Q: The target is an SCP2 domain-containing protein from Nitrospirota, possibly just one domain of it: MHRRRYGSRATMTPPALKAFFQALPRALDRDAAEDLDAVYQFDLSGPQGGQYVVKIQDGACVVEEGRHPDPHVTLAMAGEDCMKVLNGQLSGPSVLMSGRLRITGDIGLAMQLKALFPTLT

The starting design is a 66-residue minibinder: DLADFLEGLRSFIRLLRENLDQFSGRKRRRRRRIIDRYERDPDSEENIAEGERLVEEVMEEYDFYF

Backbone model:
Amino acid sequence: MHRRRYGSRATMTPPALKAFFQALPRALDRDAAEDLDAVYQFDLSGPQGGQYVVKIQDGACVVEEGRHPDPHVTLAMAGEDCMKVLNGQLSGPSVLMSGRLRITGDIGLAMQLKALFPTLT
Amino acid sequence: DLADFLEGLRSFIRLLRENLDQFSGRKRRRRRRIIDRYERDPDSEENIAEGERLVEEVMEEYDFYF
Repeated sequence: MHRRRYGSRATMTPPALKAFFQALPRALDRDAAEDLDAVYQFDLSGPQGGQYVVKIQDGACVVEEGRHPDPHVTLAMAGEDCMKVLNGQLSGPSVLMSGRLRITGDIGLAMQLKALFPTLT
Repeated sequence: DLADFLEGLRSFIRLLRENLDQFSGRKRRRRRRIIDRYERDPDSEENIAEGERLVEEVMEEYDFYF
């Protein structure tokens, strides 16, 4: 069965955000995460998107695909726009003021993402 | 574009209202008043400008980089 390397040429695109979220536990600044108990829901729309839950507790980070029943904060945007933010092509303030990023829940937790994952910039 | 800017402003002001309890008492009262004026008349140029300044202030305060 030709499910993988034989079925198509490797493309640079489909798993980029998934790979990024899967790498987050290794990128966590454990000192910044000390005493933090937070559940982030990322709802990323479009063909490059997906749903990711990022749980931070006891200085550790666990990432799961899917939807959490009661996240502390939810960030919603197009997956394409998320990739542009991560690539430095769009800024967080820009996507917020243009209505491309919607945040619901705890604004303070949303704002801590940079400190929790400093290598994202 | 102007429409996108106004949509973003309205959305962020709503977020600020939902999170007013994260601000100190005097700061909270001032920000509530700005939000109230904006929500009462979001077509007012004065209220839009004041709302925009509040949003910029909050983003700078949190050092927002997302």

How does it sit on the target?

A: In binder helix 1, D4 and F5 rest against target S98 and M97, while F12 and L15 cover target L96, I103, I107 and M111. Binder N19 and Q22 hydrogen-bond to the target's G105–G108 stretch. V55, M59 and Y62 in helix 3, with F64 and F66 in the tail, add packing. All structures and outcomes here are computed predictions, untested by experiment.

Q: How do D4S and L15V alter the way the binder recognises the target?

A: Predicted recognition worsens. Binder D4 originally meets target S98, and L15 meets target I103 and I107. The mutant has no reliable placement, and neither mutation can be singled out.

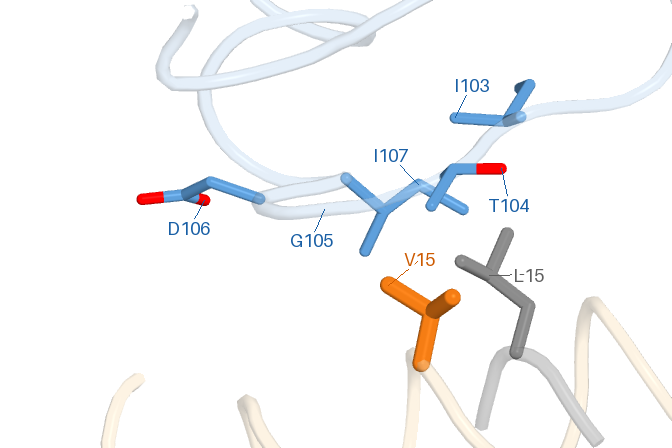
L15V beside target I103 and I107, with the old side chain gray, the new one orange and target residues blue. These views use one predicted model apiece and draw its polar contacts as dashes; the discussion ignores those that don't recur across predictions.

Q: Would you keep or drop a design with D4S and G8L?

A: Drop it; predicted binding suffers, and its position is uncertain. Binder G8 just grazes target L96 through G99, so there may be little room for leucine.

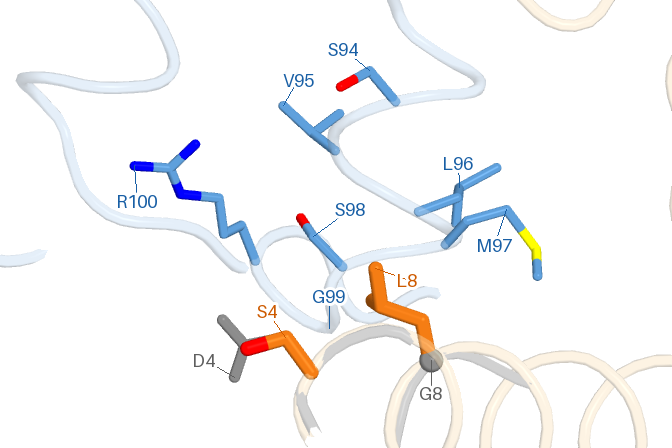
G8L and D4S, laid onto the earlier design's pose, near target L96 through G99.

Q: What is the verdict on L15V with F64M: tighter, looser or the same?

A: Looser, by prediction, with no dependable pose. Binder F64's ring lies against target G92, P93, L96 and M111. Replacing it while shortening L15 may weaken two hydrophobic patches at once.

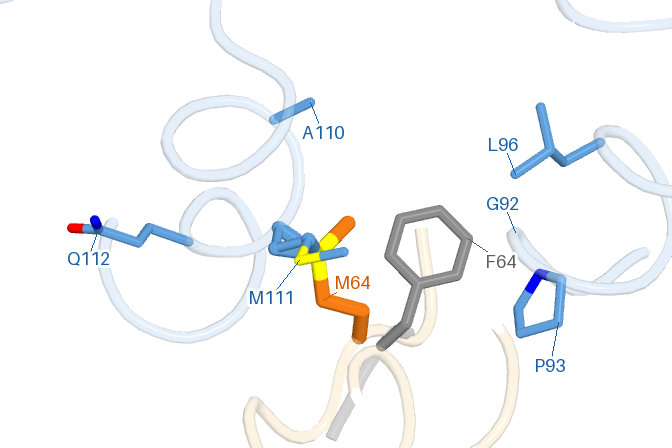
F64M beside target G92, P93, L96 and M111.

Q: Do V55S and E56Y undermine what the starting design does well?

A: No, they build on it, with a large predicted gain. Binder S55 keeps valine's contact with target M97, and Y56 now reaches M97 too, where glutamate has no steady contact. An aromatic ring against methionine plausibly helps, although binder F64 loses target P93. Both mutations carry forward in the best design so far.

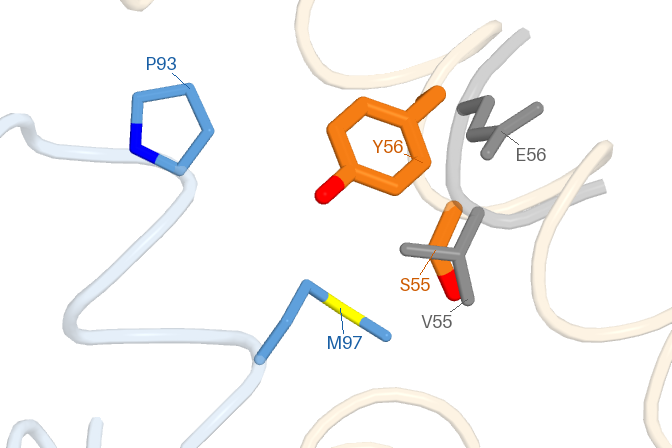
V55S and E56Y beside target P93 and M97.

Q: How would you tag F64W with F66Q: better, worse or tie?

A: A predicted tie, so neither is adopted. Binder W64 keeps the packing and adds a hydrogen bond to target M111's backbone. Q66 trades packing against target V85, G92 and K114 for a backbone hydrogen bond to K114.

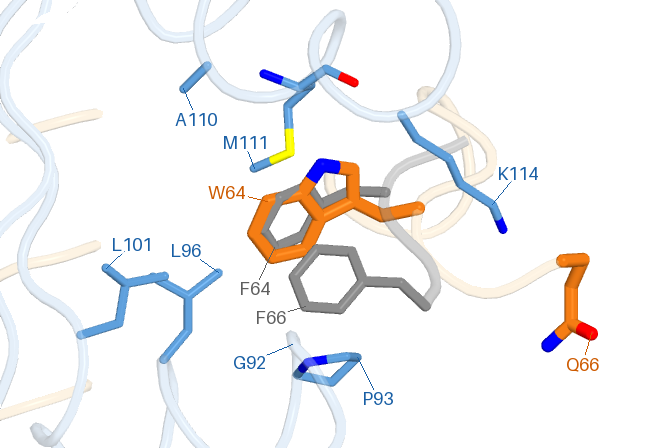
F64W and F66Q beside target G92, L96, M111 and K114.

Q: Do L15V and Y62D hurt or help binding?

A: They hurt badly in the prediction, leaving no trustworthy pose. Binder L15 covers target I103, T104 and I107, and Y62 covers target G108 and M111. A shorter side chain and a charged one probably suit these largely nonpolar surfaces poorly.

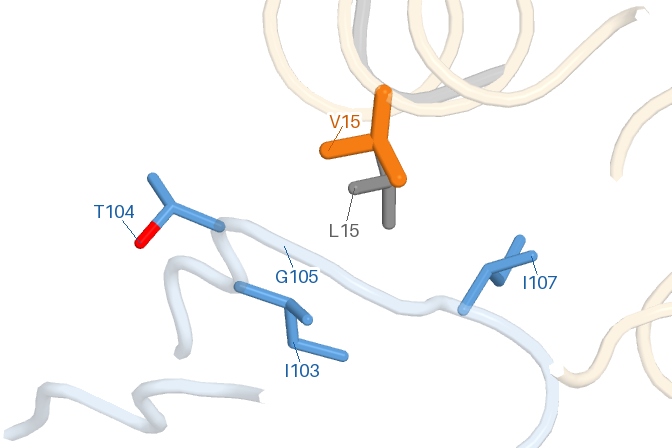
L15V, laid onto the earlier design's pose, near target I103, T104 and I107.

Q: How does L15T alone alter recognition?

A: Modelled recognition worsens. Threonine keeps target I107 and hydrogen-bonds to I103's backbone, but gives up leucine's packing against I103 and T104. Binder F64 also loses target L96. The new bond apparently cannot repay the lost packing.

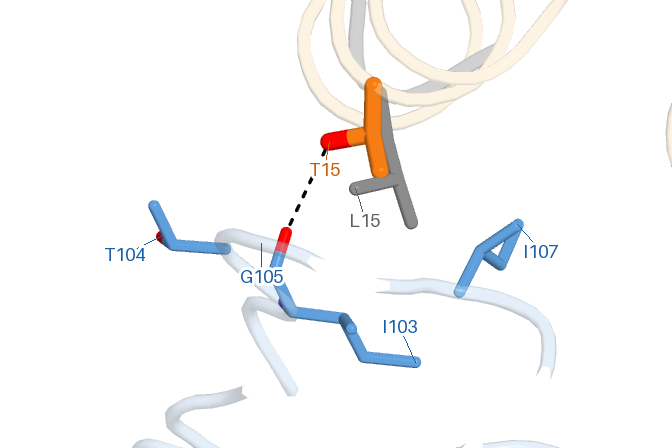
L15T beside target I103, T104 and I107.

Q: Would you keep or drop G8L with F66L?

A: Drop it; expected binding suffers greatly. Leucine may crowd the target at binder position 8, while replacing F66 removes a ring from target V85, G92 and K114. Without a reliable pose, both explanations are tentative.

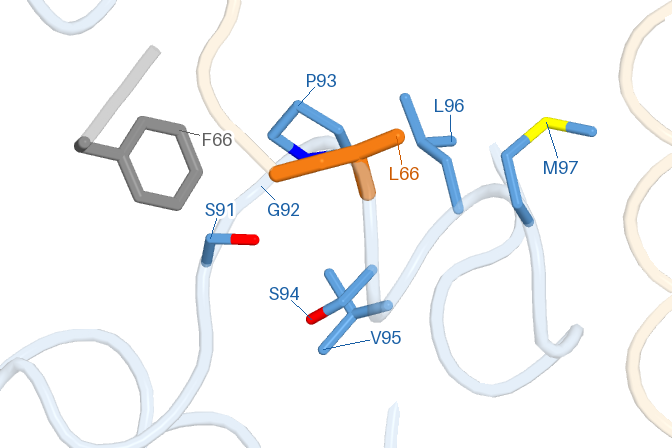
F66L, laid onto the earlier design's pose, near target S91 through M97.

Q: Is binding tighter, looser or the same with N19Q and F64N?

A: Far looser, as computed, with no clear placement. Binder N19 hydrogen-bonds to the backbone of target G105 and I107, a geometry the longer glutamine may miss. Meanwhile, F64N makes a hydrophobic contact residue polar.

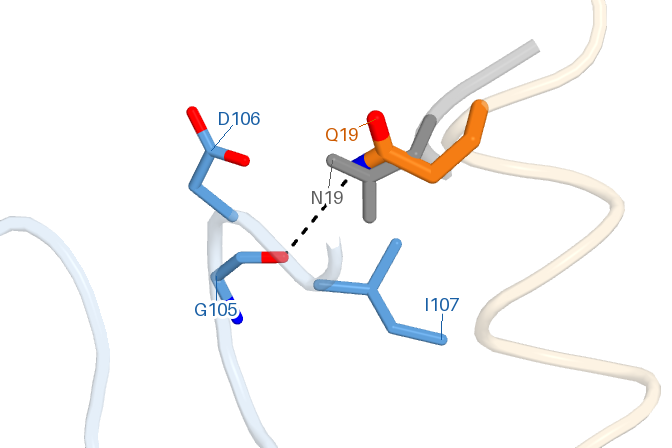
N19Q beside target G105, D106 and I107.

Q: Do L15V and Y56F undermine the best design so far?

A: Yes, the prediction is much worse. Binder L15, against target I103, T104 and I107, is shortened, and Y56, against target M97, loses its hydroxyl. The pose is uncertain, and the hydroxyl's own contribution remains unknown.

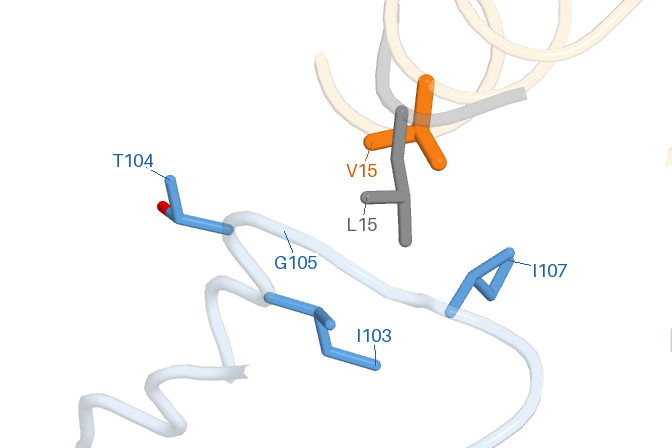
L15V beside target I103, T104, G105 and I107.

Q: Is D4G with F64W better, worse or a tie?

A: Better, by prediction, and both carry forward. Binder G4 exchanges aspartate's contact with target S98 for a backbone-to-backbone hydrogen bond with G99, perhaps because glycine allows a closer approach. W64 adds target P93 and L101 to phenylalanine's contacts, while binder Y65 loses target P93 and F66 loses target G92.

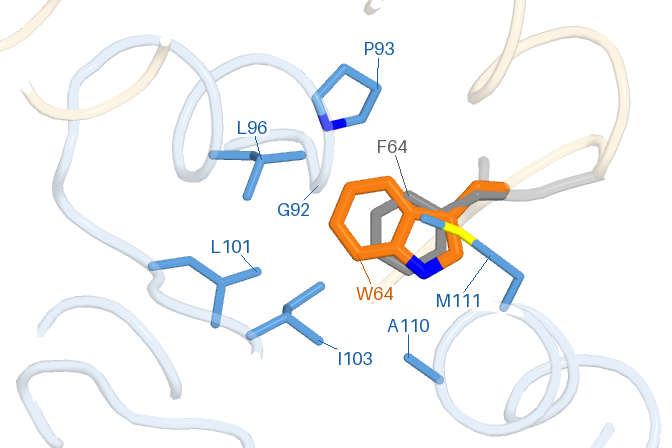
F64W beside target G92, P93, L96, L101 and M111.

Q: Does the reversion S55V hurt or help?

A: It hurts predicted binding, so serine stays. Either residue touches target M97, but with valine, binder M59 loses its own M97 contact. The smaller serine may let its neighbours settle around that methionine.

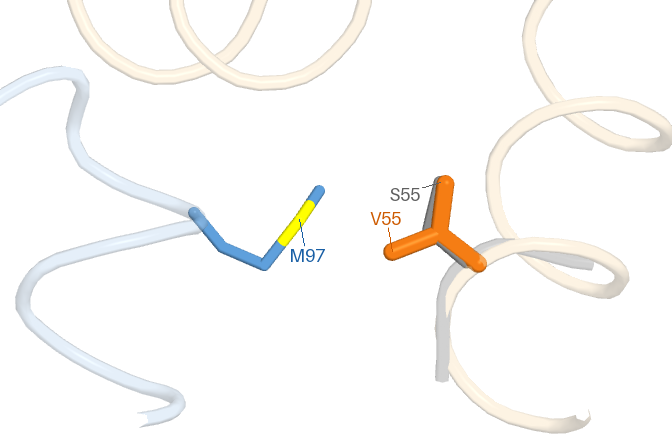
S55V beside target M97.

Q: What do F5Y and Q22H do to recognition?

A: It worsens sharply in the model. Binder Y5 still meets target M97, but H22 only rests against target I107, losing glutamine's hydrogen bonds to D106 and the G108 backbone. Binder G4's bond to target G99 also disappears. Those losses probably matter, though neither mutation is isolated.

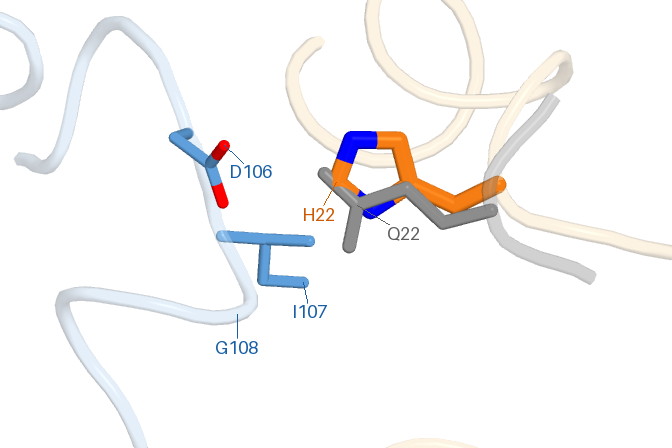
Q22H beside target D106, I107 and G108.

Q: Would you keep or drop the reversion W64F?

A: Either way; predicted binding hardly shifts, and W64 stays. Phenylalanine loses target L101, but binder Y65 gains a backbone hydrogen bond to target K114, and F66 regains target G92. This suggests that D4G supplies most of the earlier gain from D4G with F64W.

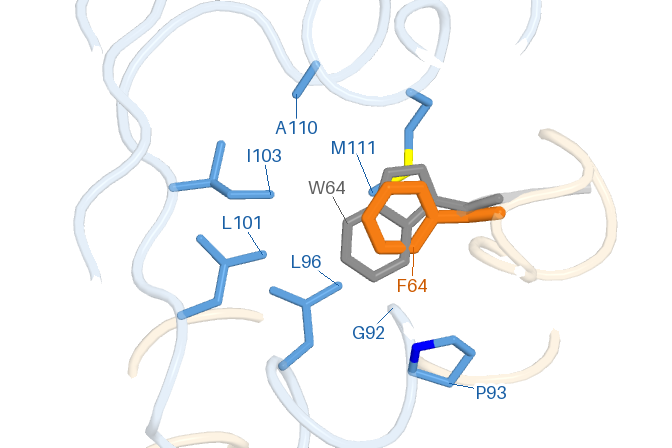
W64F beside target G92, P93, L96, L101 and M111.

Q: What is the verdict on S55I: tighter, looser or the same?

A: Much looser, by prediction. Isoleucine still touches target M97, but binder L9 no longer does. As with valine, a bulkier branched side chain seems to disturb the packing around M97.

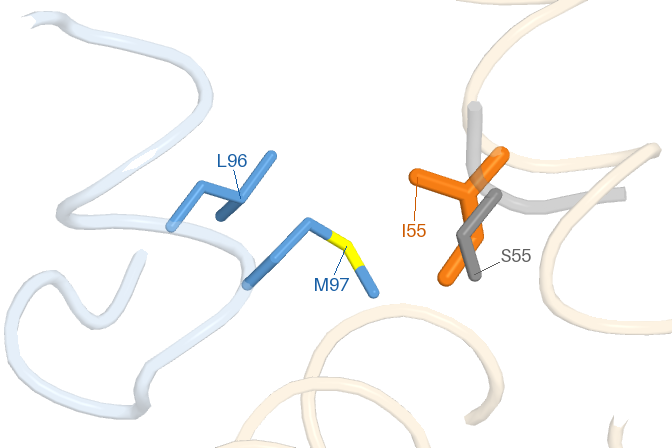
S55I beside target L96 and M97.

Q: Does S11N undermine the best design so far?

A: No, it builds on it in the prediction, and carries forward. Binder S11 only brushes target R102, whereas asparagine packs against it. The extra reach of a polar side chain plausibly suits this arginine.

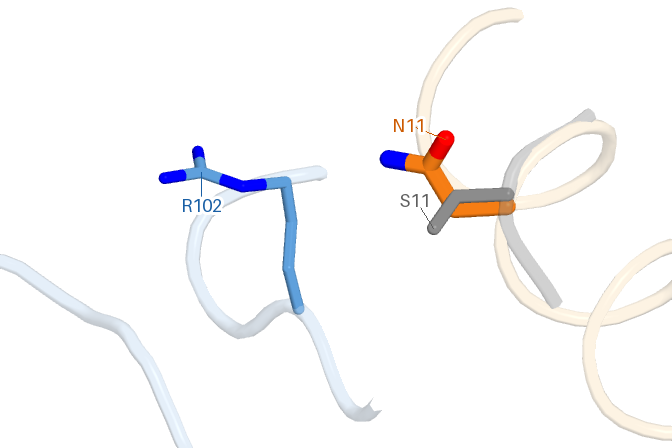
S11N beside target R102.

Q: How would you tag L15T with R31F: better, worse or tie?

A: Worse, as modelled. Binder T15 again trades packing against target I103 and T104 for a hydrogen bond to I103's backbone, although binder L16 gains target I107. Position 31, in binder helix 2, has no steady target contact with either residue, making L15T the likelier cause.

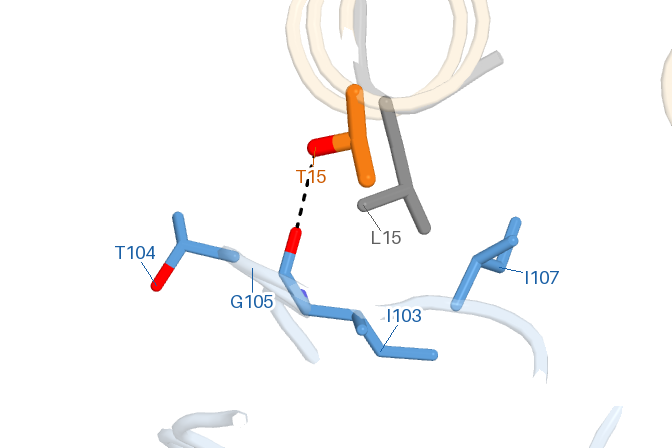
L15T beside target I103, T104, G105 and I107.

Q: Which design is best overall?

A: The one carrying D4G, S11N, V55S, E56Y and F64W, which has a confidently modelled interface and is predicted to bind far better than the start: DLAGFLEGLRNFIRLLRENLDQFSGRKRRRRRRIIDRYERDPDSEENIAEGERLSYEVMEEYDWYF

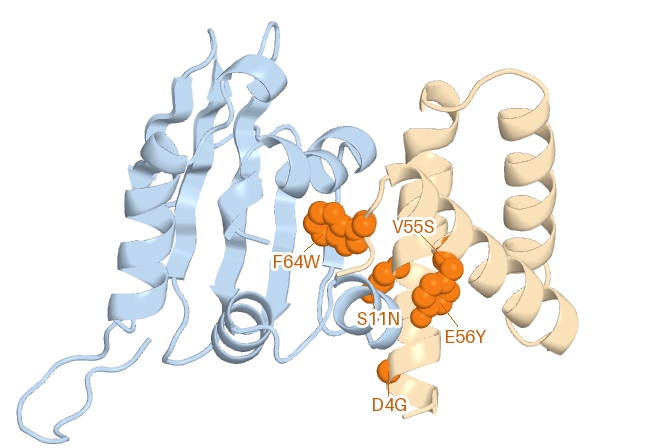
The final complex, with the target pale blue, the binder pale orange and the side chains that differ from the start as orange spheres.

Q: What does this target want from a binder?

A: The predictions favor hydrophobic cover over target L96, I103, I107 and M111, supplied by binder F12, L15, M59, Y62 and either phenylalanine or tryptophan at 64. Around target M97, they favor binder F5, L9, Y56 and M59, with a small serine at 55.

They also favor keeping the amides of binder N19 and Q22 bonded to the target's G105–G108 stretch, with asparagine at 11 against target R102 and, probably, glycine at 4 beside target G99.

They disfavor valine or isoleucine at binder position 55 and threonine at 15. Designs containing L15V, G8L, Y62D, F64N, N19Q or Q22H also fare poorly, but those warnings are less certain because each mutation appears only alongside another.